Engineer: Which surface of the target, a bacterial MmcQ-like protein, does this nanobody cover?

Target sequence: MNIEQIREYCLSKKAVTESFPFDGDTLVFKVAGKIFALISISERPLKLNLKMNPEIINEWREQSEDVQPGYHMNKGHWNTVTTESNLPAEKIFWMIDHSYDEVISKLTRKAKNDFGL

Starting nanobody: QVQLVESGGALVQPGGSLRLSCAASGFDPEYFTDSWYRQAPGKEREWVAAITSNGGKTSYEDSVKGRFTISRDDARNTVYLQMNSLKPEDTAVYYCARFDLSGPDLERYWGQGTQVTVSS

A model of the two together, with the target as the first chain:
């Protein structure tokens, strides 16, 4: 799965914005101002950082070598997912949806109302 | 409590230089990114420069490349912005921000800002 497919899928979701807030290479997707996905656009193989519920995160890491603890970030709640891999696209999309929902679950009621979430 | 405190804003003439400082306290995460943003009157806040905690990788907005340098003193938990060849369009309130990559929620913290005015 390439950067264009990931970008289009993330941007199709409600209240999503994209930016480069750290450097010129790390593309960041936010929902209501909170990060739910990060990707280095120049790195190969392409890797996507996504949030996952800690109750299931170890199962996902055990089932695929392409789901690893977050690289240079919180390892208890974030995975680094190799998207240019044998991982089925539906699993990558599920993890994007899951990360988006996990971030939304932590928003205040005001923030949800402000963004129609 | 997390705090970011900017200092060093001043009035300078075009072509002048300033060094901004941002002292961080109240936390010391293993992974973070420090950034400078600026907001001119009547405009939205815009990203200027960033430096990562891992390897000190830097990046700059195009209009400041070659004129501004971001750096970090880890021992003092302080990030700097060296601004050279200042132009009137650099006039803004400059904010530092820290993005905590070690926390589960990837929180961003803001300073209160420091005024930079470039005027003849």
């Amino acid at each position: 799965m390439n950067i264009e497919q990931i970008r289009e899928y993330c941007l199709s979701k409600k209240a999503v914005t994209e930016s480069f807030p750290f450097d010129g290479d790390t593309l960041v997707f936010k929902v209501a101002g909170k990060i739910f996905a990060l990707i280095s656009i120049s790195e190969r193989p392409l890797k996507l950082n996504l949030k996952m519920n800690p109750e299931i995160i170890n199962e996902w890491r055990e089932q695929s070598e392409d789901v690893q603890p977050g690289y240079h970030m919180n390892k208890g709640h974030w995975n680094t997912v190799t998207t240019e891999s044998n991982l089925p696209a539906e699993k990558i999309f599920w993890m994007i949806d899951h990360s988006y929902d996990e971030v939304i679950s932590k928003l205040t009621r005001k923030a949800k109302n402000d963004f129609g979430l | 409590q997390v705090q970011l405190v900017e200092s060093g804003g001043a009035l300078v003439q075009p072509g002048g230089s300033l060094r901004l400082s941002c002292a961080a306290s109240g936390f010391d995460p293993e992974y973070f990114t420090d950034s400078w943003y600026r907001q001119a009157p009547g405009k939205e806040r815009e990203w200027v420069a960033a430096i990562t905690s891992n390897g000190g990788k830097t990046s700059y907005e195009d209009s400041v490349k070659g004129r501004f340098t971001i750096s970090r003193d880890d021992a003092r938990n302080t990030v700097y912005l060296q601004m050279n060849s200042l132009k009137p369009e650099d006039t803004a309130v400059y904010y530092c921000a820290r993005f905590d990559l070690s926390g589960p929620d990837l929180e961003r913290y803001w300073g209160q800002g420091t005024q930079v005015t470039v005027s003849s």

Analyst: It covers loops around the target's Phe22 and Met73, along with neighboring strands. Numbering is sequential along each chain, with no antibody scheme. Every structure and binding outcome here is a computed prediction, not a measurement. Each round makes swaps in the template, the best design so far.

Engineer: What does Phe99Thr/Asp105Gly do in CDR3?

Analyst: It is predicted to bind far more weakly. In the template, Phe99 rests against the target's Phe22 and Ile35, and Asp105 forms a salt bridge with its Lys51. The variant cannot be placed reliably. Losing either the hydrophobic bulk or the charge could be responsible.

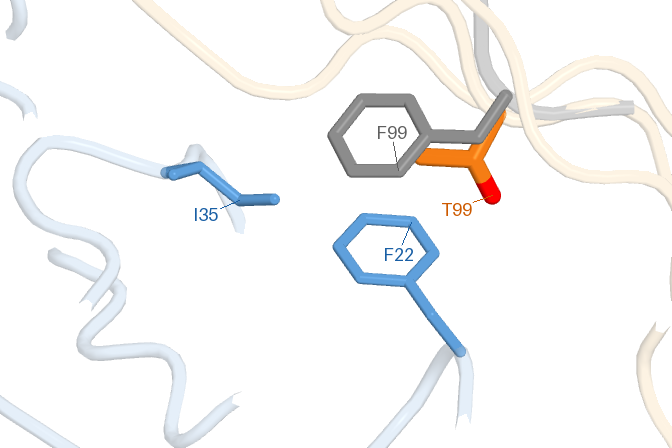
Phe99Thr overlaid on the template's pose, with the old side chain gray, the new one orange, and target Phe22 and Ile35 blue. Throughout, dashed lines are the polar contacts of just the one model drawn; the discussion ignores those that don't recur across predictions.

Engineer: And Ser102Asn/Glu107Gln?

Analyst: That is a far poorer predicted binder, with no dependable pose. The template's Ser102 backbone hydrogen-bonds to target Asn74, while Glu107 pairs with target Lys34. Glutamine removes that charge, but asparagine may share the blame.

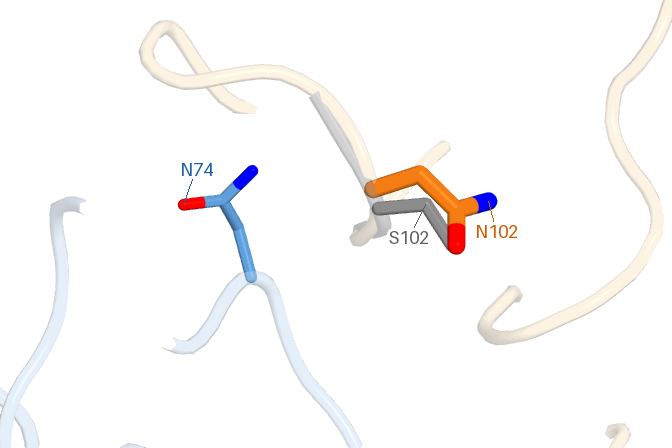
Ser102Asn beside target Asn74.

Engineer: What about Gly103Tyr/Pro104Met?

Analyst: Predicted binding is much weaker, and the placement uncertain. The binder's Gly103 only grazes target Asn74 and Trp78. Pro104 lies against target His77, its backbone hydrogen-bonding to Lys51 and Trp78. Glycine and proline have unusual backbone preferences, so replacing both may disrupt the loop's shape.

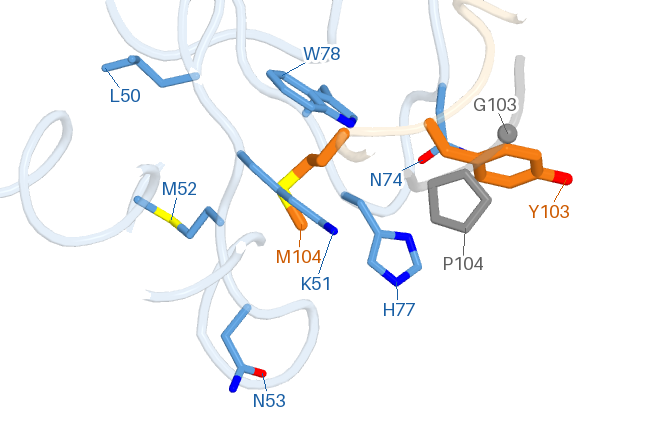
Gly103Tyr/Pro104Met overlaid on the template's pose, near target Lys51, Asn74, His77 and Trp78.

Engineer: How does Ser102Arg/Pro104Val fare?

Analyst: It is expected to bind far more weakly. Both original residues make backbone hydrogen bonds to the target, which a reshaped loop could lose. Without a trustworthy pose, that remains an inference.

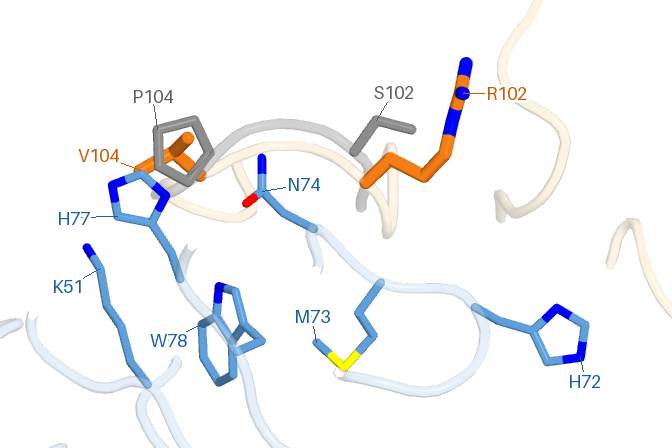
Ser102Arg/Pro104Val with target Lys51, Asn74, His77 and Trp78.

Engineer: In CDR1, what comes of Tyr31Trp?

Analyst: Predicted binding is about the same, so the template stays. Either ring lies against the target's His72 and Met73. The binder's Phe99 also gains contact with target Pro21, to no evident benefit.

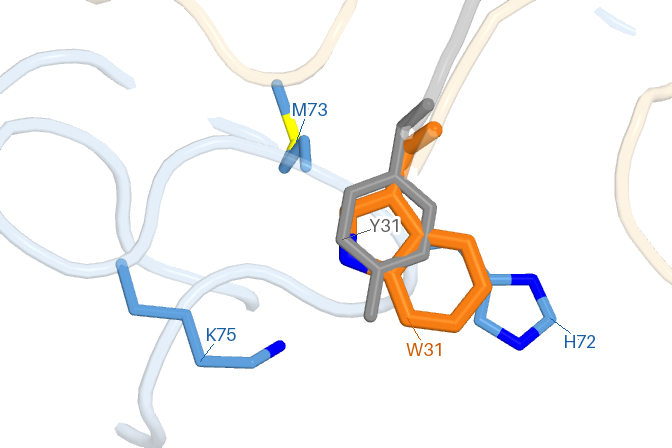
Tyr31Trp beside target His72, Met73 and Lys75.

Engineer: And Tyr31Glu?

Analyst: This one is a far poorer predicted binder and has no reliable placement. A flexible, charged side chain probably cannot replace an aromatic face over the target's His72 and Met73.

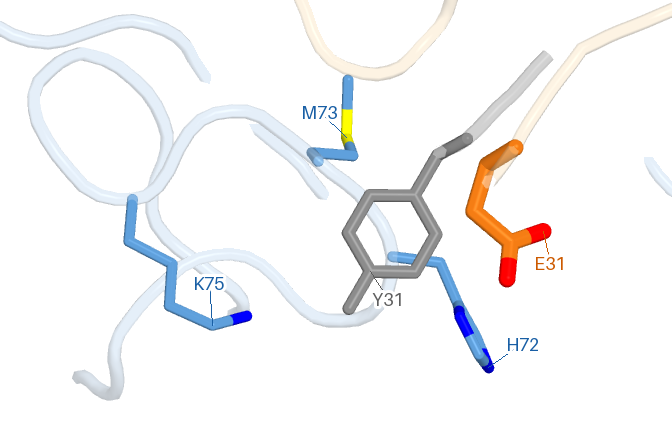
Tyr31Glu beside target His72, Met73 and Lys75.

Engineer: What does Ser102Arg do alone?

Analyst: It is predicted to bind far more weakly, so this swap is damaging even with the binder's Pro104 intact. The pose is uncertain, but arginine may be too bulky where the backbone meets target Asn74.

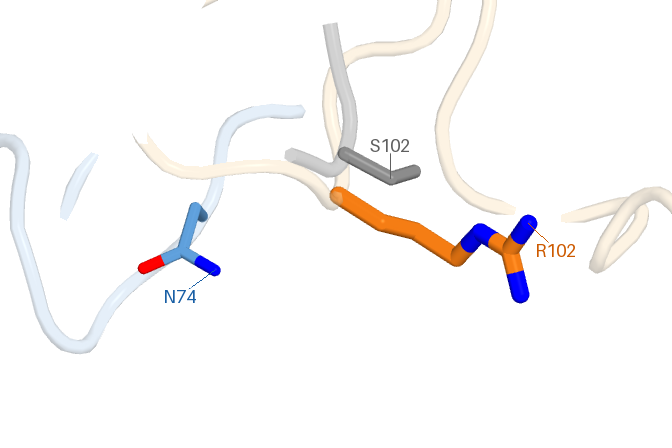
Ser102Arg beside target Asn74.

Engineer: How about Pro104Glu/Leu106Trp?

Analyst: The pair gives a poorer predicted binder, whose contacts are unresolved. The template's Leu106 sits in a hydrophobic patch formed by target Ile35, Met73 and Trp78. Tryptophan might overfill it, or losing proline might loosen the loop. This round cannot distinguish the two.

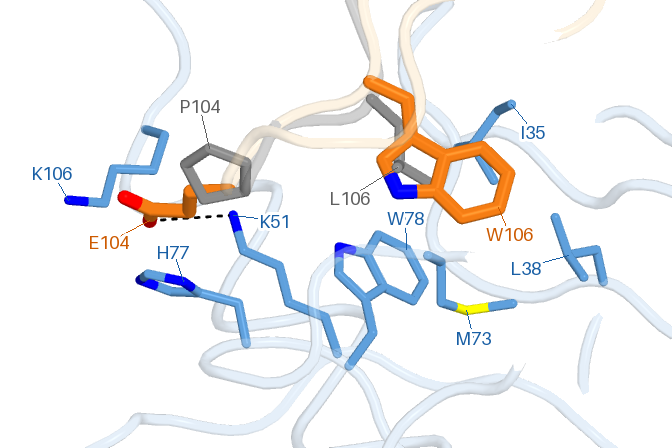
Pro104Glu/Leu106Trp with target Ile35, Lys51, Met73, His77 and Trp78.

Engineer: In CDR2, what happens with Asn54Val?

Analyst: It is predicted to bind more tightly and becomes the template. Asparagine both touches and hydrogen-bonds to target His72, while valine keeps only the packing. The hydrogen bond seems dispensable, though the contacts do not explain the gain.

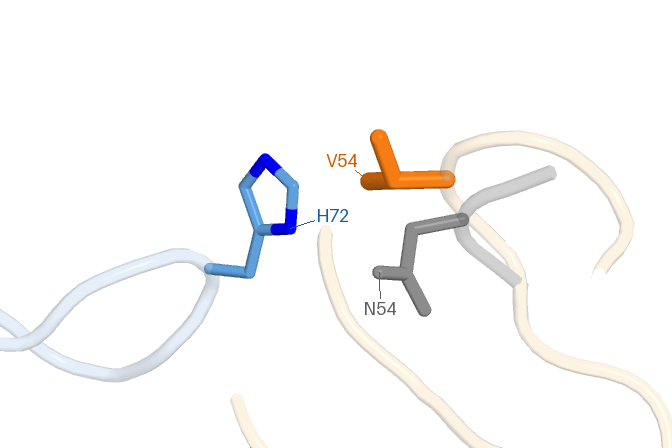
Asn54Val beside target His72.

Engineer: What about Phe99Leu/Arg108Tyr?

Analyst: That is a better predicted binder, and both swaps carry forward. Leu99 keeps the contacts with target Phe22 and Ile35. Arg108 puts a positive charge near target Lys30, whereas neutral tyrosine just brushes that lysine and nearby Pro21, Phe22 and Ile35. Relief of repulsion is a plausible cause, although neither swap is tested alone.

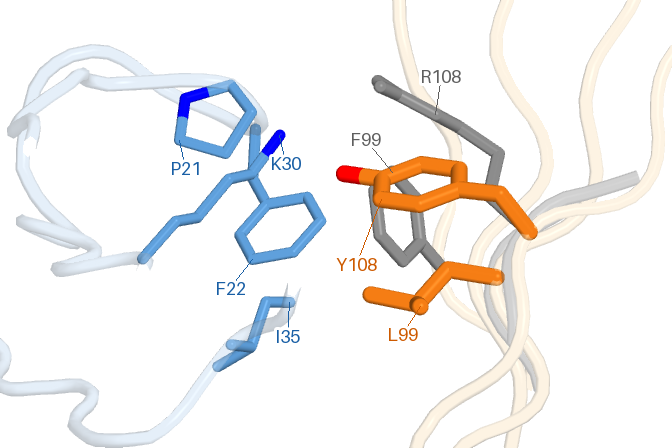
Phe99Leu/Arg108Tyr with target Pro21, Phe22, Lys30 and Ile35.

Engineer: And Val54Ser/Tyr108Ile?

Analyst: Predicted binding hardly changes, and the template stands. Ser54 restores a hydrogen bond to target His72, and Ile108 settles against target Phe22. Meanwhile, the binder's Ala50 loses contact with Phe22, and its Leu99 with target Ile35. The gains and losses may cancel.

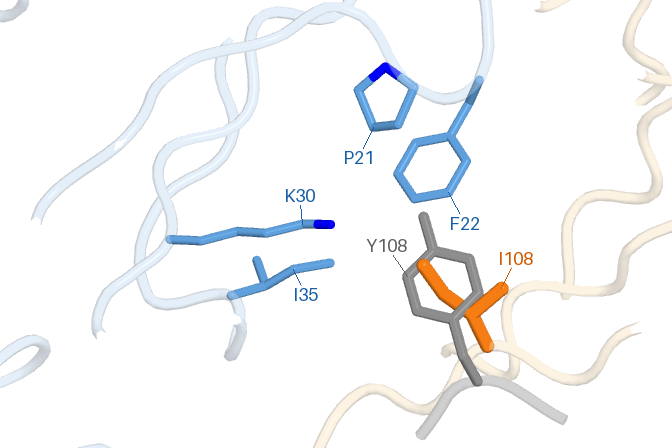
Tyr108Ile with target Pro21, Phe22, Lys30 and Ile35.

Engineer: What does Tyr31Phe do?

Analyst: It is a comparable predicted binder, so tyrosine stays. Phenylalanine covers the same target residues, His72 and Met73. Taken with tryptophan and glutamate, this suggests that the ring matters and the hydroxyl adds little.

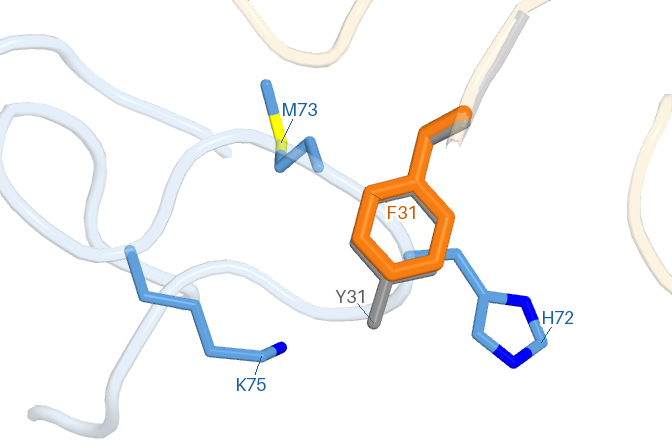
Tyr31Phe beside target His72, Met73 and Lys75.

Engineer: How does Ser102Tyr fare?

Analyst: It is predicted to bind far more weakly. The backbone hydrogen bond to target Asn74 survives, so the contacts leave the drop unexplained. Like arginine, and possibly asparagine, tyrosine may be too large for this part of the loop.

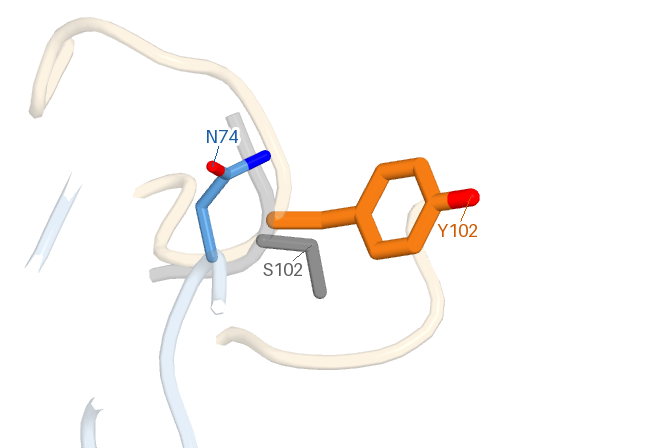
Ser102Tyr beside target Asn74.

Engineer: And Ser59His/Gly103Thr?

Analyst: The result is a poorer predicted binder. His59 meets target Asp23 as serine does, and Thr103, like glycine, only skims target Asn74 and Trp78. Those contacts offer no explanation, though threonine could strain a turn suited to glycine.

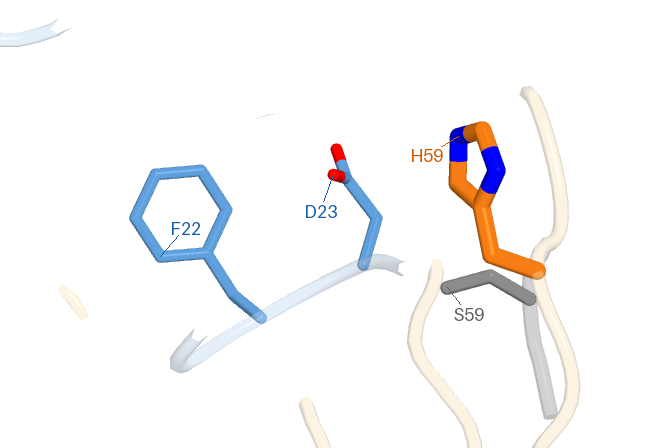
Ser59His beside target Phe22 and Asp23.

Engineer: What comes of Thr33Met?

Analyst: Predicted binding stays level, and the template keeps threonine. Both side chains reach target Phe22 from CDR1, and the extra length appears to add nothing.

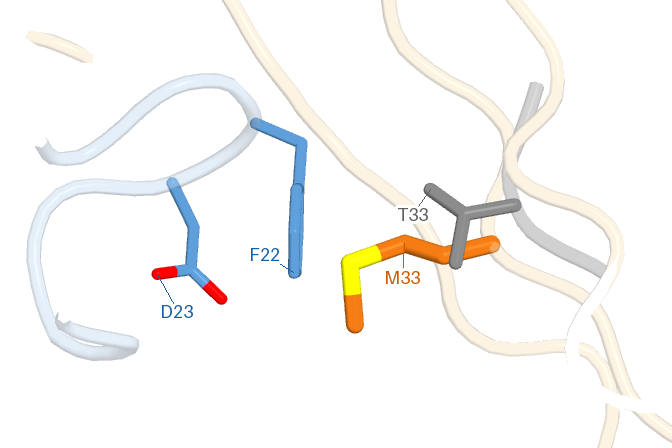
Thr33Met beside target Phe22 and Asp23.

Engineer: How about Leu106Phe/Tyr108Glu?

Analyst: This variant is predicted to bind more tightly and takes over as the template. Phe106 keeps the contacts with target Ile35, Met73 and Trp78 and also reaches Leu38. Glu108 replaces tyrosine's glancing contacts with a salt bridge to target Lys30. Fuller packing, complementary charge or both may account for the gain, despite the binder's Ala50 losing contact with target Phe22.

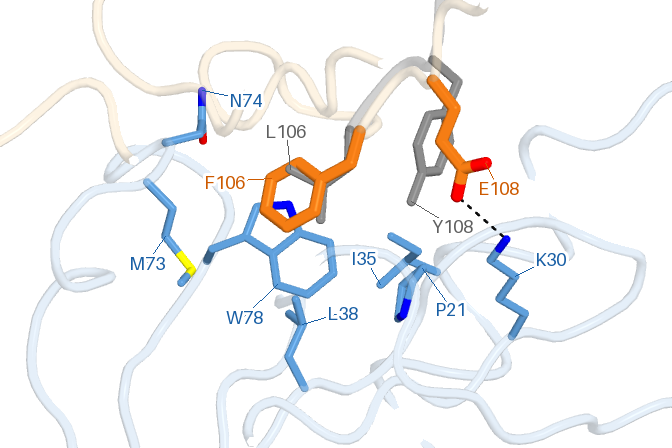
Leu106Phe/Tyr108Glu with target Lys30, Ile35, Leu38, Met73 and Trp78.

Engineer: What happens with Asp105Ser/Glu108Leu?

Analyst: It is expected to bind more weakly. The salt bridges to target Lys51 and Lys30 disappear: Ser105 scarcely reaches Lys51, and Leu108 finds no consistent partner. The binder's Leu99 also loses target Ile35. The lost charge pairing probably matters, but each swap's share is unknown.

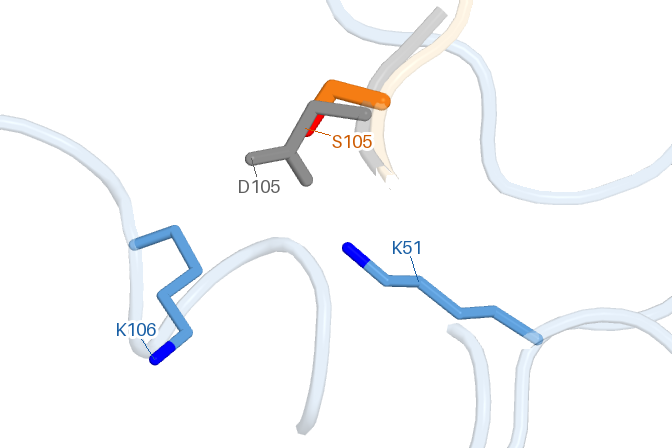
Asp105Ser beside target Lys51 and Lys106.

Engineer: And Val54Lys/Gly103Lys?

Analyst: That makes a poorer predicted binder. Lys54 still rests on target His72 and Lys103 still only grazes target Asn74 and Trp78, but the binder's framework Tyr37 loses its packing against target Pro21. Added positive charge may suit this lysine-bearing surface badly, or the loop may need its glycine.

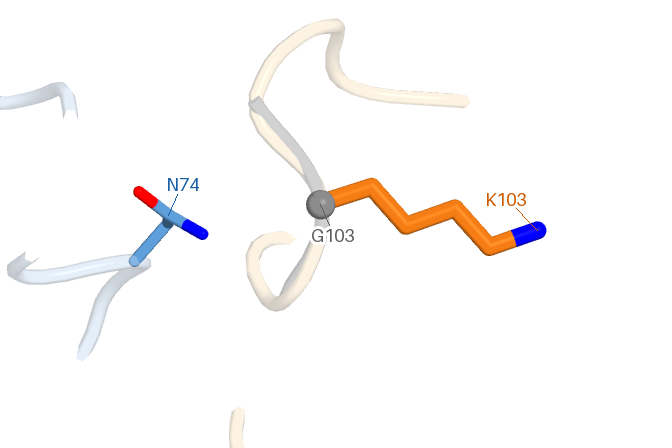
Gly103Lys beside target Asn74.

Engineer: Which design is best overall?

Analyst: The one carrying Asn54Val/Phe99Leu/Leu106Phe/Arg108Glu relative to the start. It is a far better predicted binder than the starting nanobody, with moderate confidence in the modelled interface.

Final sequence: QVQLVESGGALVQPGGSLRLSCAASGFDPEYFTDSWYRQAPGKEREWVAAITSVGGKTSYEDSVKGRFTISRDDARNTVYLQMNSLKPEDTAVYYCARLDLSGPDFEEYWGQGTQVTVSS

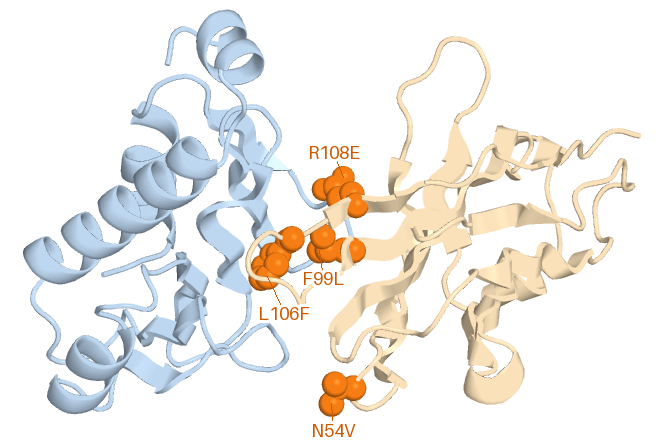
The whole final complex, with the target pale blue, the binder pale orange, and side chains that differ from the start as orange spheres.

Engineer: So what does this target want from a binder?

Analyst: The predictions favor a CDR3 combining hydrophobic packing with acidic side chains. Leu99 covers the target's Phe22 and Ile35, and Phe106 fills its Ile35, Leu38, Met73 and Trp78 patch. Asp105 and Glu108 pair with its Lys51 and Lys30. These preferences come from paired swaps, so individual credit is uncertain.

They also favor keeping the binder's Leu101, Ser102, Gly103 and Pro104, a stretch whose backbone hydrogen-bonds to target Asn74, Lys51 and Trp78. Beside target His72, binder position 31 suits an aromatic ring and position 54 a compact residue such as valine. The binder's Ser35, Tyr37 and Trp47 hold the target's Phe22 loop, though no swap tests them.

The predictions argue against bulky residues at binder position 102, replacing Gly103 or Pro104, an acid at 31, stripping the acids from 105 and 108, and positive charge facing the target's lysines.